Mutating an antibody Fv against an Agaricales Aip3p/Bud6 N-terminal domain-containing protein

The surface this Fv covers is helical, with leucine and phenylalanine side chains lying among lysines, glutamines and glutamates. It belongs to an Aip3p/Bud6 N-terminal domain-containing protein from Agaricales.

Target sequence, possibly a single domain: MYAQNPRTSASSSSSSSNHSAQWGKQNSPSDVSAAVHRLLLSTKQLQESLRLWSTGQLTETEVSDVYVTVGTDFNNVIRAFAYHRIDLTDIHSIPQDLRAVLEQCLSEDPSPEALATYMPGVRQVLFKLLKGLQTREAAWKAVKGTMMS

Starting Fv: VH: EVQLVESGGGLVQPGGSLRLSCAASGFTFSEYEMNWVRQAPGKGLEWVGEIGSKANGYTTHYAESVKGRFTISRDDSKNSLYLQMNSLKTEDTAVYYCARVIFYIGFDGSEYYSMDPWGQGTTVTVSS VL: DIVMTQTPLSLSVTPGQPASISCKSSQSVEFFEGIDLLNWVLQKPGQSPQRLIYEASKRASGVPDRFSGSGSGTDFTLKISRVEAEDVGVYYCMQSNFGYTFGQGTKLEIK

The two are predicted to dock like this:
């Protein structure tokens, strides 16, 4: 029965400070909302990094580093949902789909034209990600409500 | 200019069928989720259903009032959205609108799940 | 299913005076506790619906700044600081987090 060991998210992360989780204790793998918000932030950073690459302000390597962060944040989202037995199998390909578009874009010389050519593909992958998360939100709220009752 | 134009409305008897079309222009249709919304005479707006984009696998969802009777489809090569309505009832009498779902994430702002634009509507009358 | 309840259902306003419309949802429409997916749509007489406010408080392009949206979670408000004749129509709130659900509408008239 050790799988039932106390989750720290109910007692400590219910104080609900990202700063508290960040500064004083390990992040709970079950904090779906925190993981989702972190991923949303890194996907915005990726789009900004591509824009800055297109104007010569960032290198390919710097964009690739942001992509790695998106991959990490994505995996944390998958783990957070899996902890609550919510499956995201339909969007497991997101990091690979995103990588494919980015590799095509970054193989070109930096330009606003290259950005305009490939940014629609990046947005398509991000739309698939967010729709997949949206369809699980009701299940997450039900689990969250049960935990708090 | 972004435009949506519905067509195919008309008079039909209860139990009949009708197929509505929505022609899209001025944007990359395949990238957007689409909605059907209806409005009965003198009544408010009622969501009918949605169809996902290509990236979403064209998944559909329906209001309970039409589930099993209505089918939403799209043909991205023709920039067209369709609503097949079967087993029509007098309560299905309405103006039917198509609407584009706005979804955008960018560094300079984001827009999540609003409807813009709406078409002009096409009228379906179900009466004997 | 989410129920969206608007009050009042009808509102008669002297030109230049403020108007306020309430929208309540039966459950929170906040996307993962961050973004309220609450929209306001205006249908002017004889016209198609048009987007007015999205994400509870963001004005669509071309919407005058006399329109403002506020609220969070389950309770939302649309305010018009000074009603003009062109504001006549029916105002709908609509949640977009769990499918799409409209309120009943609020008819705004000039008296």
């Amino acid at each position: 029965m050790y799988a039932q060991n106390p989750r720290t998210s109910a007692s400590s992360s219910s104080s609900s400070s990202n700063h508290s989780a960040q500064w004083g204790k390990q992040n709970s793998p079950s904090d779906v909302s925190a993981a989702v918000h972190r991923l949303l932030l890194s996907t915005k950073q990726l789009q900004e990094s591509l824009r800055l690459w297109s104007t010569g302000q960032l290198t390919e390597t710097e964009v690739s580093d942001v992509y790695v962060t998106v991959g990490t944040d994505f995996n944390n989202v998958i783990r957070a949902f899996a902890y609550h037995r919510i499956d995201l199998t339909d969007i497991h390909s997101i990091p690979q789909d995103l990588r494919a578009v980015l590799e095509q874009c970054l193989s070109e010389d930096p330009s606003p034209e290259a950005l305009a050519t490939y940014m629609p593909g990046v947005r398509q992958v991000l739309f698939k990600l967010l729709k997949g998360l949206q369809t699980r939100e009701a299940a997450w709220k039900a689990v969250k409500g049960t935990m708090m009752s | 200019e972004v435009q949506l134009v519905e067509s195919g409305g008309g008079l039909v008897q209860p139990g009949g069928s009708l197929r509505l079309s929505c022609a899209a222009s001025g944007f990359t249709f395949s990238e957007y989720e689409m909605n059907w919304v209806r409005q009965a005479p003198g009544k408010g707006l009622e969501w009918v259903g949605e169809i996902g984009s290509k990236a979403n696998g064209y998944t559909t969802h329906y209001a309970e009032s039409v589930k099993g009777r209505f089918t939403i489809s799209r043909d991205d090569s023709k920039n067209s959205l369709y609503l097949q309505m079967n087993s029509l009832k007098t309560e299905d009498t309405a103006v039917y609108y198509c609407a584009r779902v706005i979804f955008y994430i960018g560094f300079d702002g984001s827009e999540y799940y609003s409807m813009d634009p709406w078409g002009q509507g096409t009228t379906v009358t179900v009466s004997s | 299913d989410i129920v969206m309840t608007q009050t009042p259902l009808s509102l008669s306003v002297t030109p230049g005076q403020p108007a306020s419309i309430s929208c309540k949802s039966s459950q929170s429409v906040e996307f993962f506790e961050g973004i309220d997916l609450l929209n306001w749509v205006l249908q002017k007489p004889g016209q198609s619906p048009q987007r007015l406010i999205y994400e509870a408080s963001k004005r669509a392009s071309g919407v005058p700044d006399r329109f403002s949206g506020s609220g969070s979670g389950t309770d939302f408000t649309l305010k018009i600081s000074r009603v003009e004749a062109e504001d006549v129509g029916v105002y709908y709130c609509m949640q977009s987090n769990f499918g799409y659900t409209f309120g009943q509408g609020t008819k705004l008239e000039i008296k």

All structures and effects here come from computed models of the interface, and none has been confirmed by experiment. H: and L: mark the binder's heavy and light chains, each numbered sequentially, while target residues have no prefix. Each mutant is compared with the parent sequence, the best design up to that point.

1. L:F32→H alters a CDR-L1 ring nestled among V32, V36, F81, L133, E137 and W140. The mutant is a poorer predicted binder and has no reliable pose. Histidine is probably too polar for this largely hydrophobic pocket.

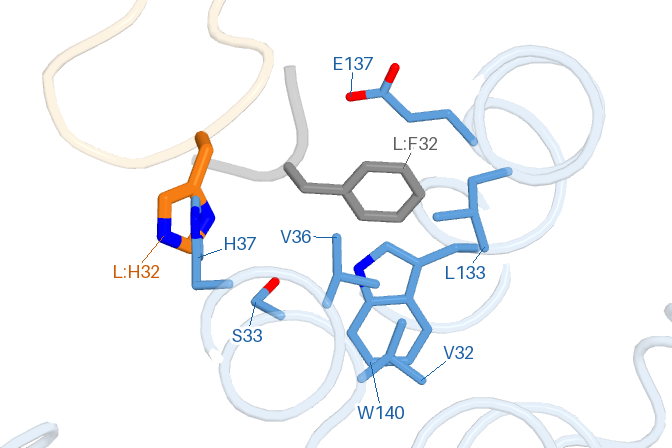
L:F32→H overlaid on the parent pose near V32, V36, L133 and W140, with the old side chain gray, the new one orange and target residues blue. Dashes in these pictures mark polar contacts in a single prediction; a bond that most other predictions lack is treated as absent in the text.

2. L:F32→Y adds a hydroxyl to the ring in that same pocket. This is expected to reduce affinity. The Fv's placement is uncertain, but the cost of burying a hydroxyl is a plausible cause.

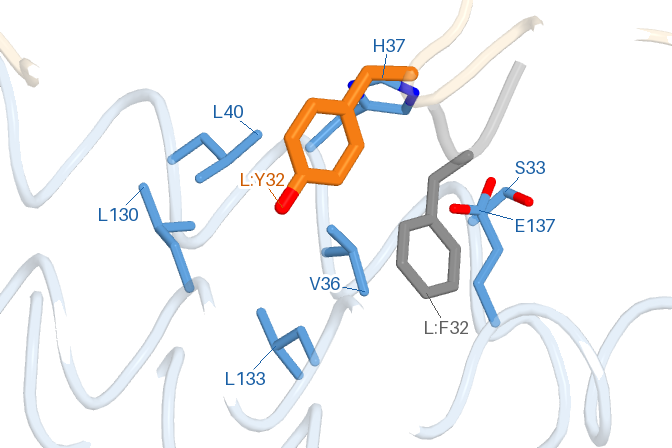
L:F32→Y overlaid on the parent pose, with V36, H37, L40 and L133.

3. L:F31→T replaces the neighboring ring, which rests on L40 and Q134. Predicted binding is poorer, and no dependable pose emerges. Threonine may be too short to cover that patch.

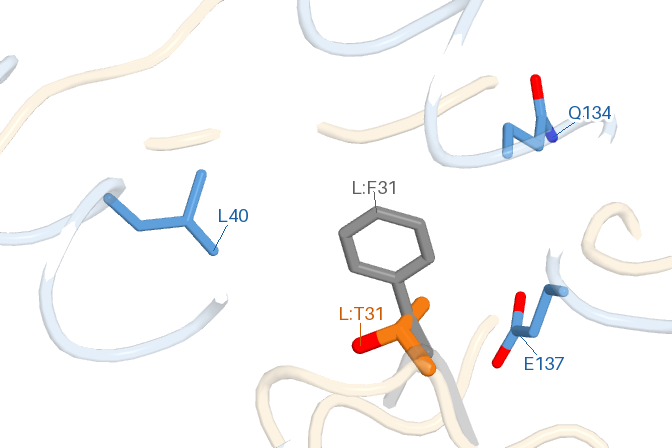
L:F31→T overlaid on the parent pose beside L40, Q134 and E137.

4. H:E31→D shortens a CDR-H1 side chain that only grazes P120 and Q124. The mutation is expected to reduce affinity and leaves the pose uncertain. Such light contacts do not explain the loss.

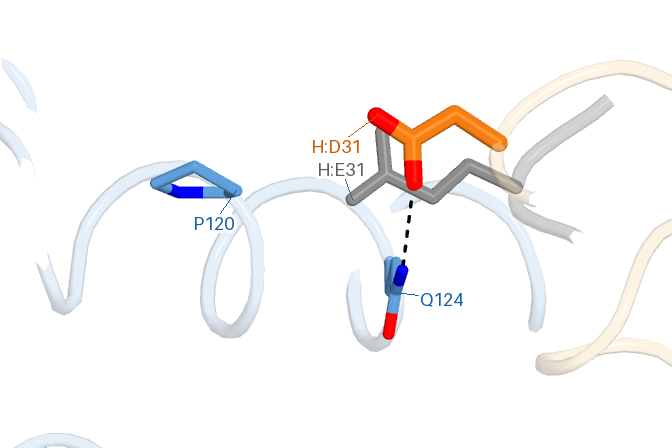
H:E31→D beside P120 and Q124.

5. H:Y113→W enlarges a CDR-H3 aromatic lying against F127 and Q134. This mutant is a better predicted binder and becomes the parent sequence. The tryptophan meets L130 and Q134, and H:F107 picks up Q47. The broader ring probably covers the nonpolar surface around L130 more fully.

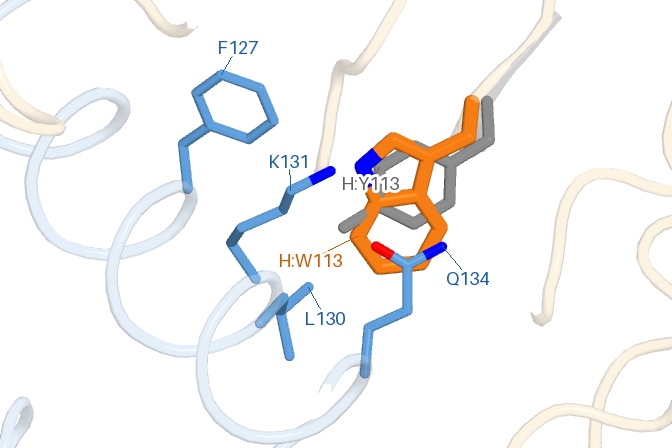
H:Y113→W with F127, L130, K131 and Q134.

6. H:E50→L + L:S96→R changes a glutamate salt-bridged to K131 and a serine with a backbone hydrogen bond to Q134. Together they are expected to reduce affinity. L:R96 lies against Q134 and pairs with E137, but H:L50 finds no stable partner. H:E33 also loses its bridge to K131, and L:F32 and L:N97 lose hydrogen bonds to E137. These losses may outweigh the gains, though neither mutation can be blamed alone.

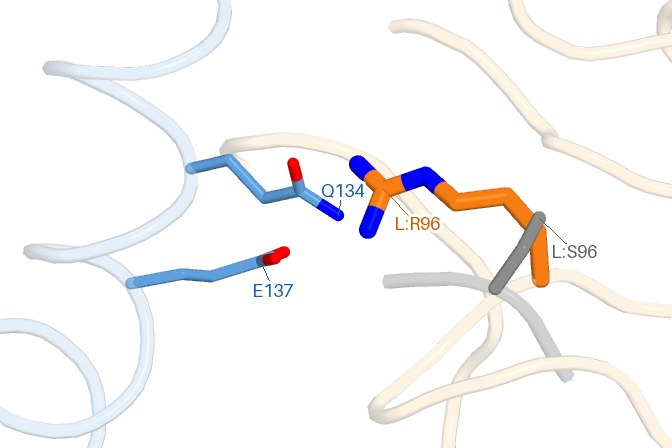
L:S96→R with Q134 and E137.

7. L:N97→H swaps out a CDR-L3 amide that hydrogen-bonds to E137. The result is a far poorer predicted binder that cannot be placed with confidence. The bulkier ring may fit this polar site badly.

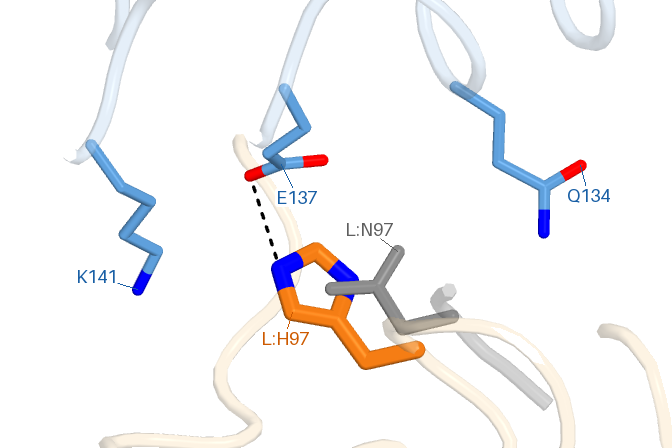
L:N97→H near Q134, E137 and K141.

8. H:N56→E + H:F107→K puts charges at a position that brushes F127 and K128 and at another that leans on Q47, E48 and R51. The pair is expected to reduce affinity sharply, and there is no trustworthy pose. Lost ring packing or a lysine near K44 and R51 could contribute, but the mutations' effects cannot be separated.

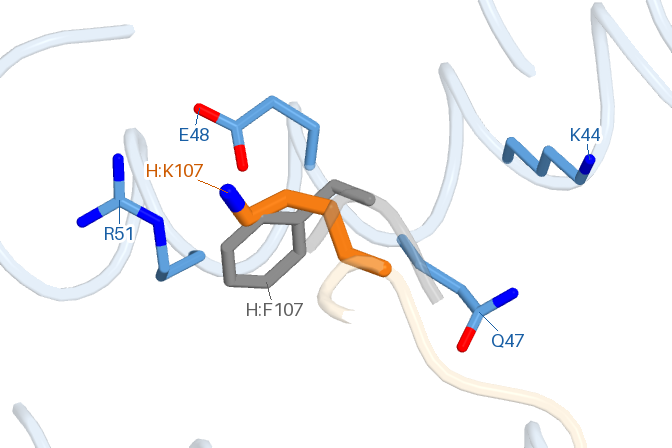
H:F107→K with K44, Q47, E48 and R51.

9. L:F98→G removes a CDR-L3 side chain touching E137, A138 and K141. Predicted binding is essentially unchanged, and the parent sequence keeps phenylalanine. Glycine makes no lasting contact, and L:S96 loses its backbone bond to Q134. The ring apparently contributes little overall.

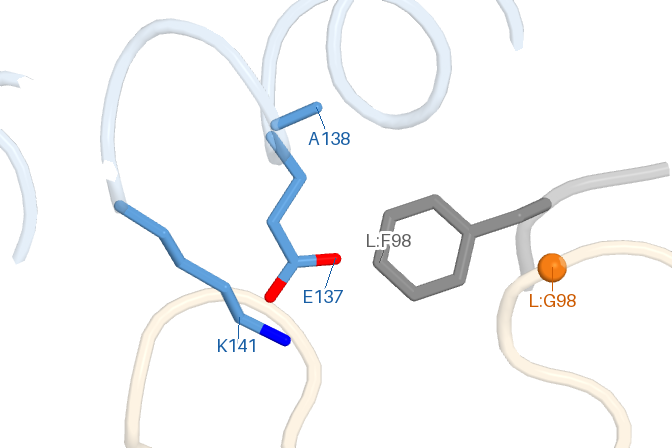
L:F98→G beside E137, A138 and K141.

10. H:F107→L + H:Y112→F changes the ring on Q47, E48 and R51 along with a tyrosine on L130. The combination is expected to enhance affinity, and both mutations are carried forward. H:L107 sits against K44 and E48, H:F112 keeps L130, and H:F103 and H:W113 add contact with L126 and K131, respectively. Leucine may suit the aliphatic stems of the charged residues, and phenylalanine the nonpolar L130, but neither is tested alone.

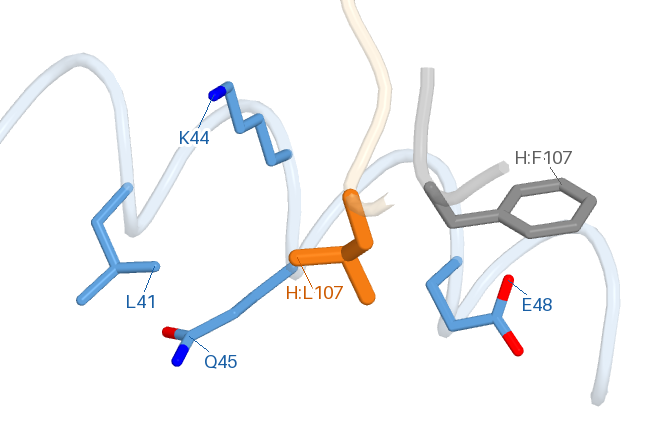
H:F107→L near L41, K44, Q45 and E48, with the previous binder overlaid on the new pose.

11. L:F32→R puts a charge in place of the ring enclosed by V32, V36, F81, L133, E137 and W140. This is a far poorer predicted binder. The Fv adopts a different pose, with arginine hydrogen-bonding to S33 and resting on H37. As with histidine and tyrosine, the pocket seems to reject a polar group.

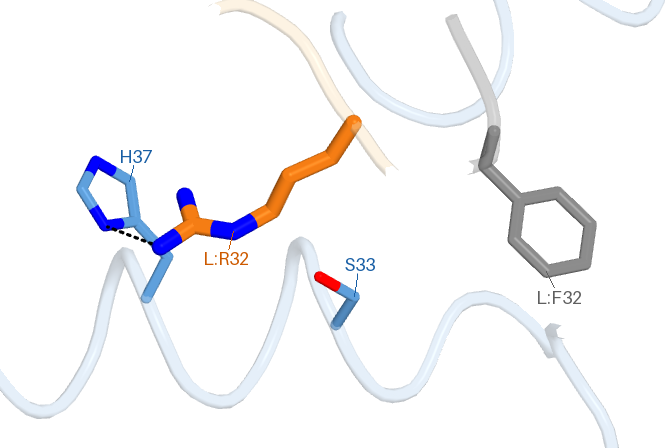
L:F32→R near S33 and H37, with the previous binder overlaid on the new pose.

12. H:W113→Y restores tyrosine where tryptophan now spans F127, L130, K131 and Q134. The reversal is expected to reduce affinity. Tyrosine keeps K131 and Q134 and hydrogen-bonds to the latter, but gives up F127 and L130. The new bond apparently cannot repay the lost hydrophobic contact.

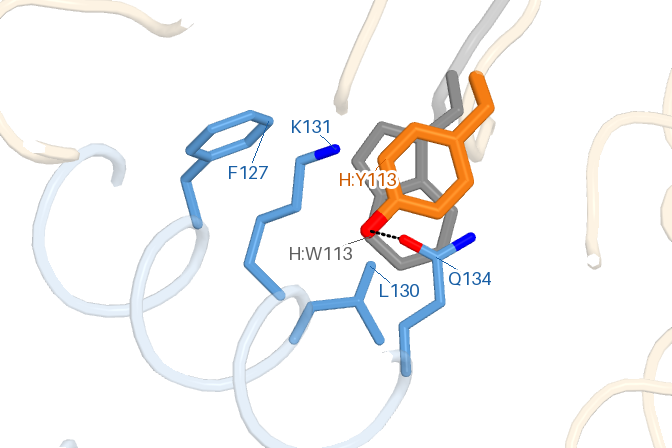
H:W113→Y with F127, L130, K131 and Q134.

13. L:N97→H recurs in the current parent sequence, where asparagine hydrogen-bonds to E137 and has a backbone bond to Q134. Again the mutant is a far poorer predicted binder. Histidine retains those bonds and presses against E137, while L:F31 loses L40 and L:F98 loses E137. Its bulk may disturb its neighbors, although the contacts hardly account for so large a drop.

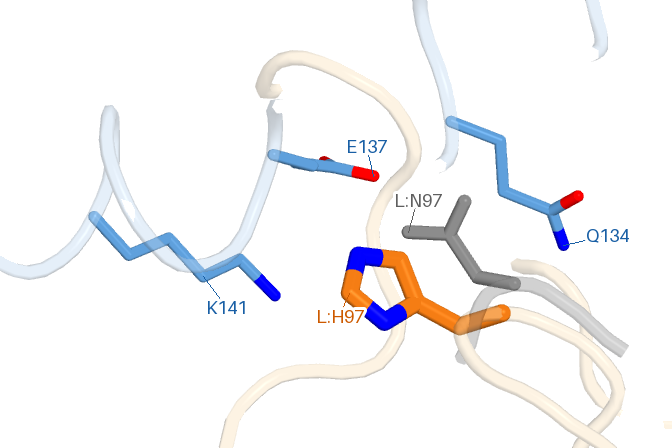
L:N97→H with Q134, E137 and K141.

14. L:F98→R replaces the ring now lying on E137 and K141. Predicted binding is poorer. Arginine only skims A138, and some heavy-chain packing is lost, including H:F103 on L126. Since glycine is tolerated in an earlier parent sequence, positive charge near K141 is a likelier cause than the missing ring.

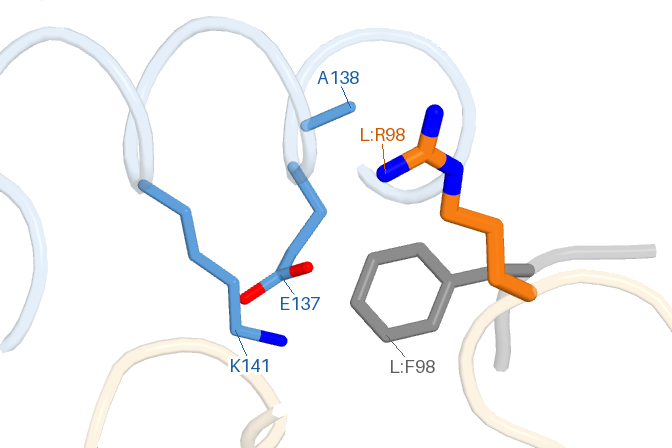
L:F98→R beside E137, A138 and K141.

15. L:F98→K puts lysine at that same contact with E137 and K141. It is expected to reduce affinity greatly. The lysine holds no steady contact, and the salt bridge from H:E50 to K131 disappears. Repulsion by K141 again fits, though it does not explain why lysine costs more than arginine.

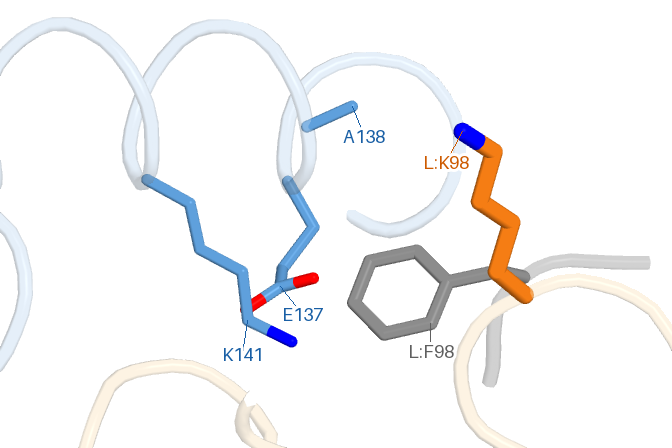
L:F98→K beside E137, A138 and K141.

16. H:W113→F shrinks the aromatic covering F127, L130, K131 and Q134. Predicted affinity stays about level, so tryptophan remains. Phenylalanine reaches all the same residues. Set beside the tyrosine result, this suggests that nonpolar contact with L130 matters more than ring size.

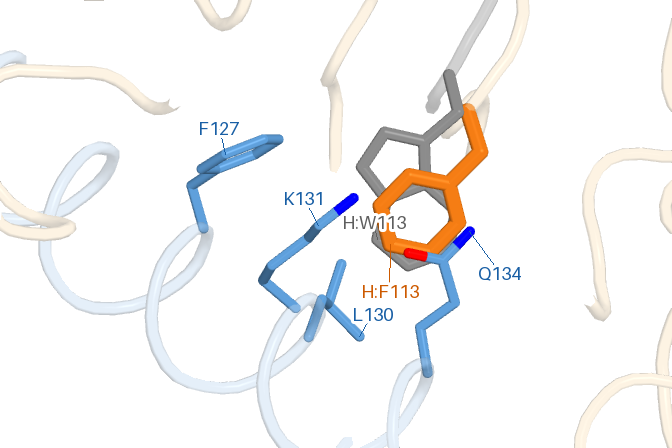
H:W113→F with F127, L130, K131 and Q134.

17. H:G52→Y adds a side chain at a CDR-H2 position with no consistent target contact. The mutant is a far better predicted binder and is kept. Tyrosine lies against F127 and K131, H:E31 gains backbone hydrogen bonds with R123 and Q124, and H:Y32 meets R123. The ring probably fills unused space and settles the nearby loops, outweighing losses that include the salt bridge from H:E50 to K131.

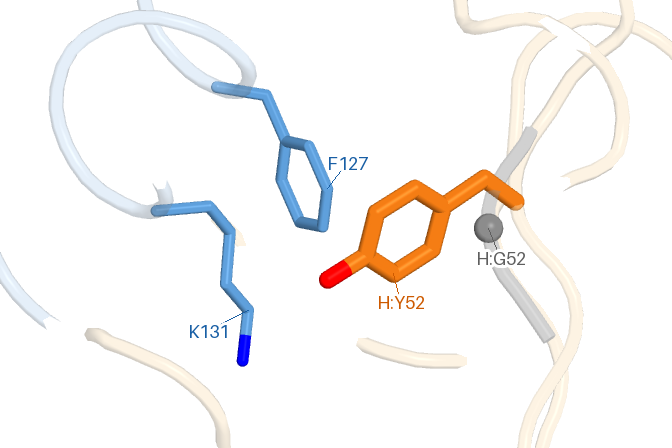
H:G52→Y with F127 and K131.

The best design overall carries H:G52→Y + H:F107→L + H:Y112→F + H:Y113→W and an unchanged light chain. It is a far better predicted binder than the start, with a confidently modelled interface.

Final Fv: VH: EVQLVESGGGLVQPGGSLRLSCAASGFTFSEYEMNWVRQAPGKGLEWVGEIYSKANGYTTHYAESVKGRFTISRDDSKNSLYLQMNSLKTEDTAVYYCARVIFYIGLDGSEFWSMDPWGQGTTVTVSS VL: DIVMTQTPLSLSVTPGQPASISCKSSQSVEFFEGIDLLNWVLQKPGQSPQRLIYEASKRASGVPDRFSGSGSGTDFTLKISRVEAEDVGVYYCMQSNFGYTFGQGTKLEIK

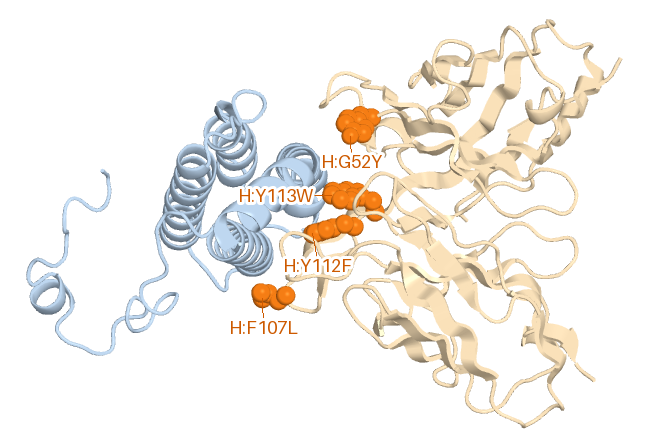
The whole final complex, with the target pale blue, the binder pale orange and side chains that differ from the start as orange spheres.

Against this target, the predictions favor aromatic cover over F127, L130 and K131, supplied by H:Y52, H:F103, H:F112 and tryptophan or phenylalanine at H:113. Aliphatic H:I105 and H:L107 extend that cover toward L40, K44 and E48, although H:L107 and H:F112 are supported only as a pair, and H:F103 and H:I105 only by their contacts. In the light chain, the predictions favor phenylalanine at L:32 for the pocket around V36, F81 and W140, another ring at L:31, and asparagine at L:97 facing E137.

They disfavor polar or charged groups at L:32, threonine at L:31, histidine at L:97, aspartate at H:31 and tyrosine at H:113. L:98 can lose its side chain at little predicted cost, but a positive charge there is best avoided.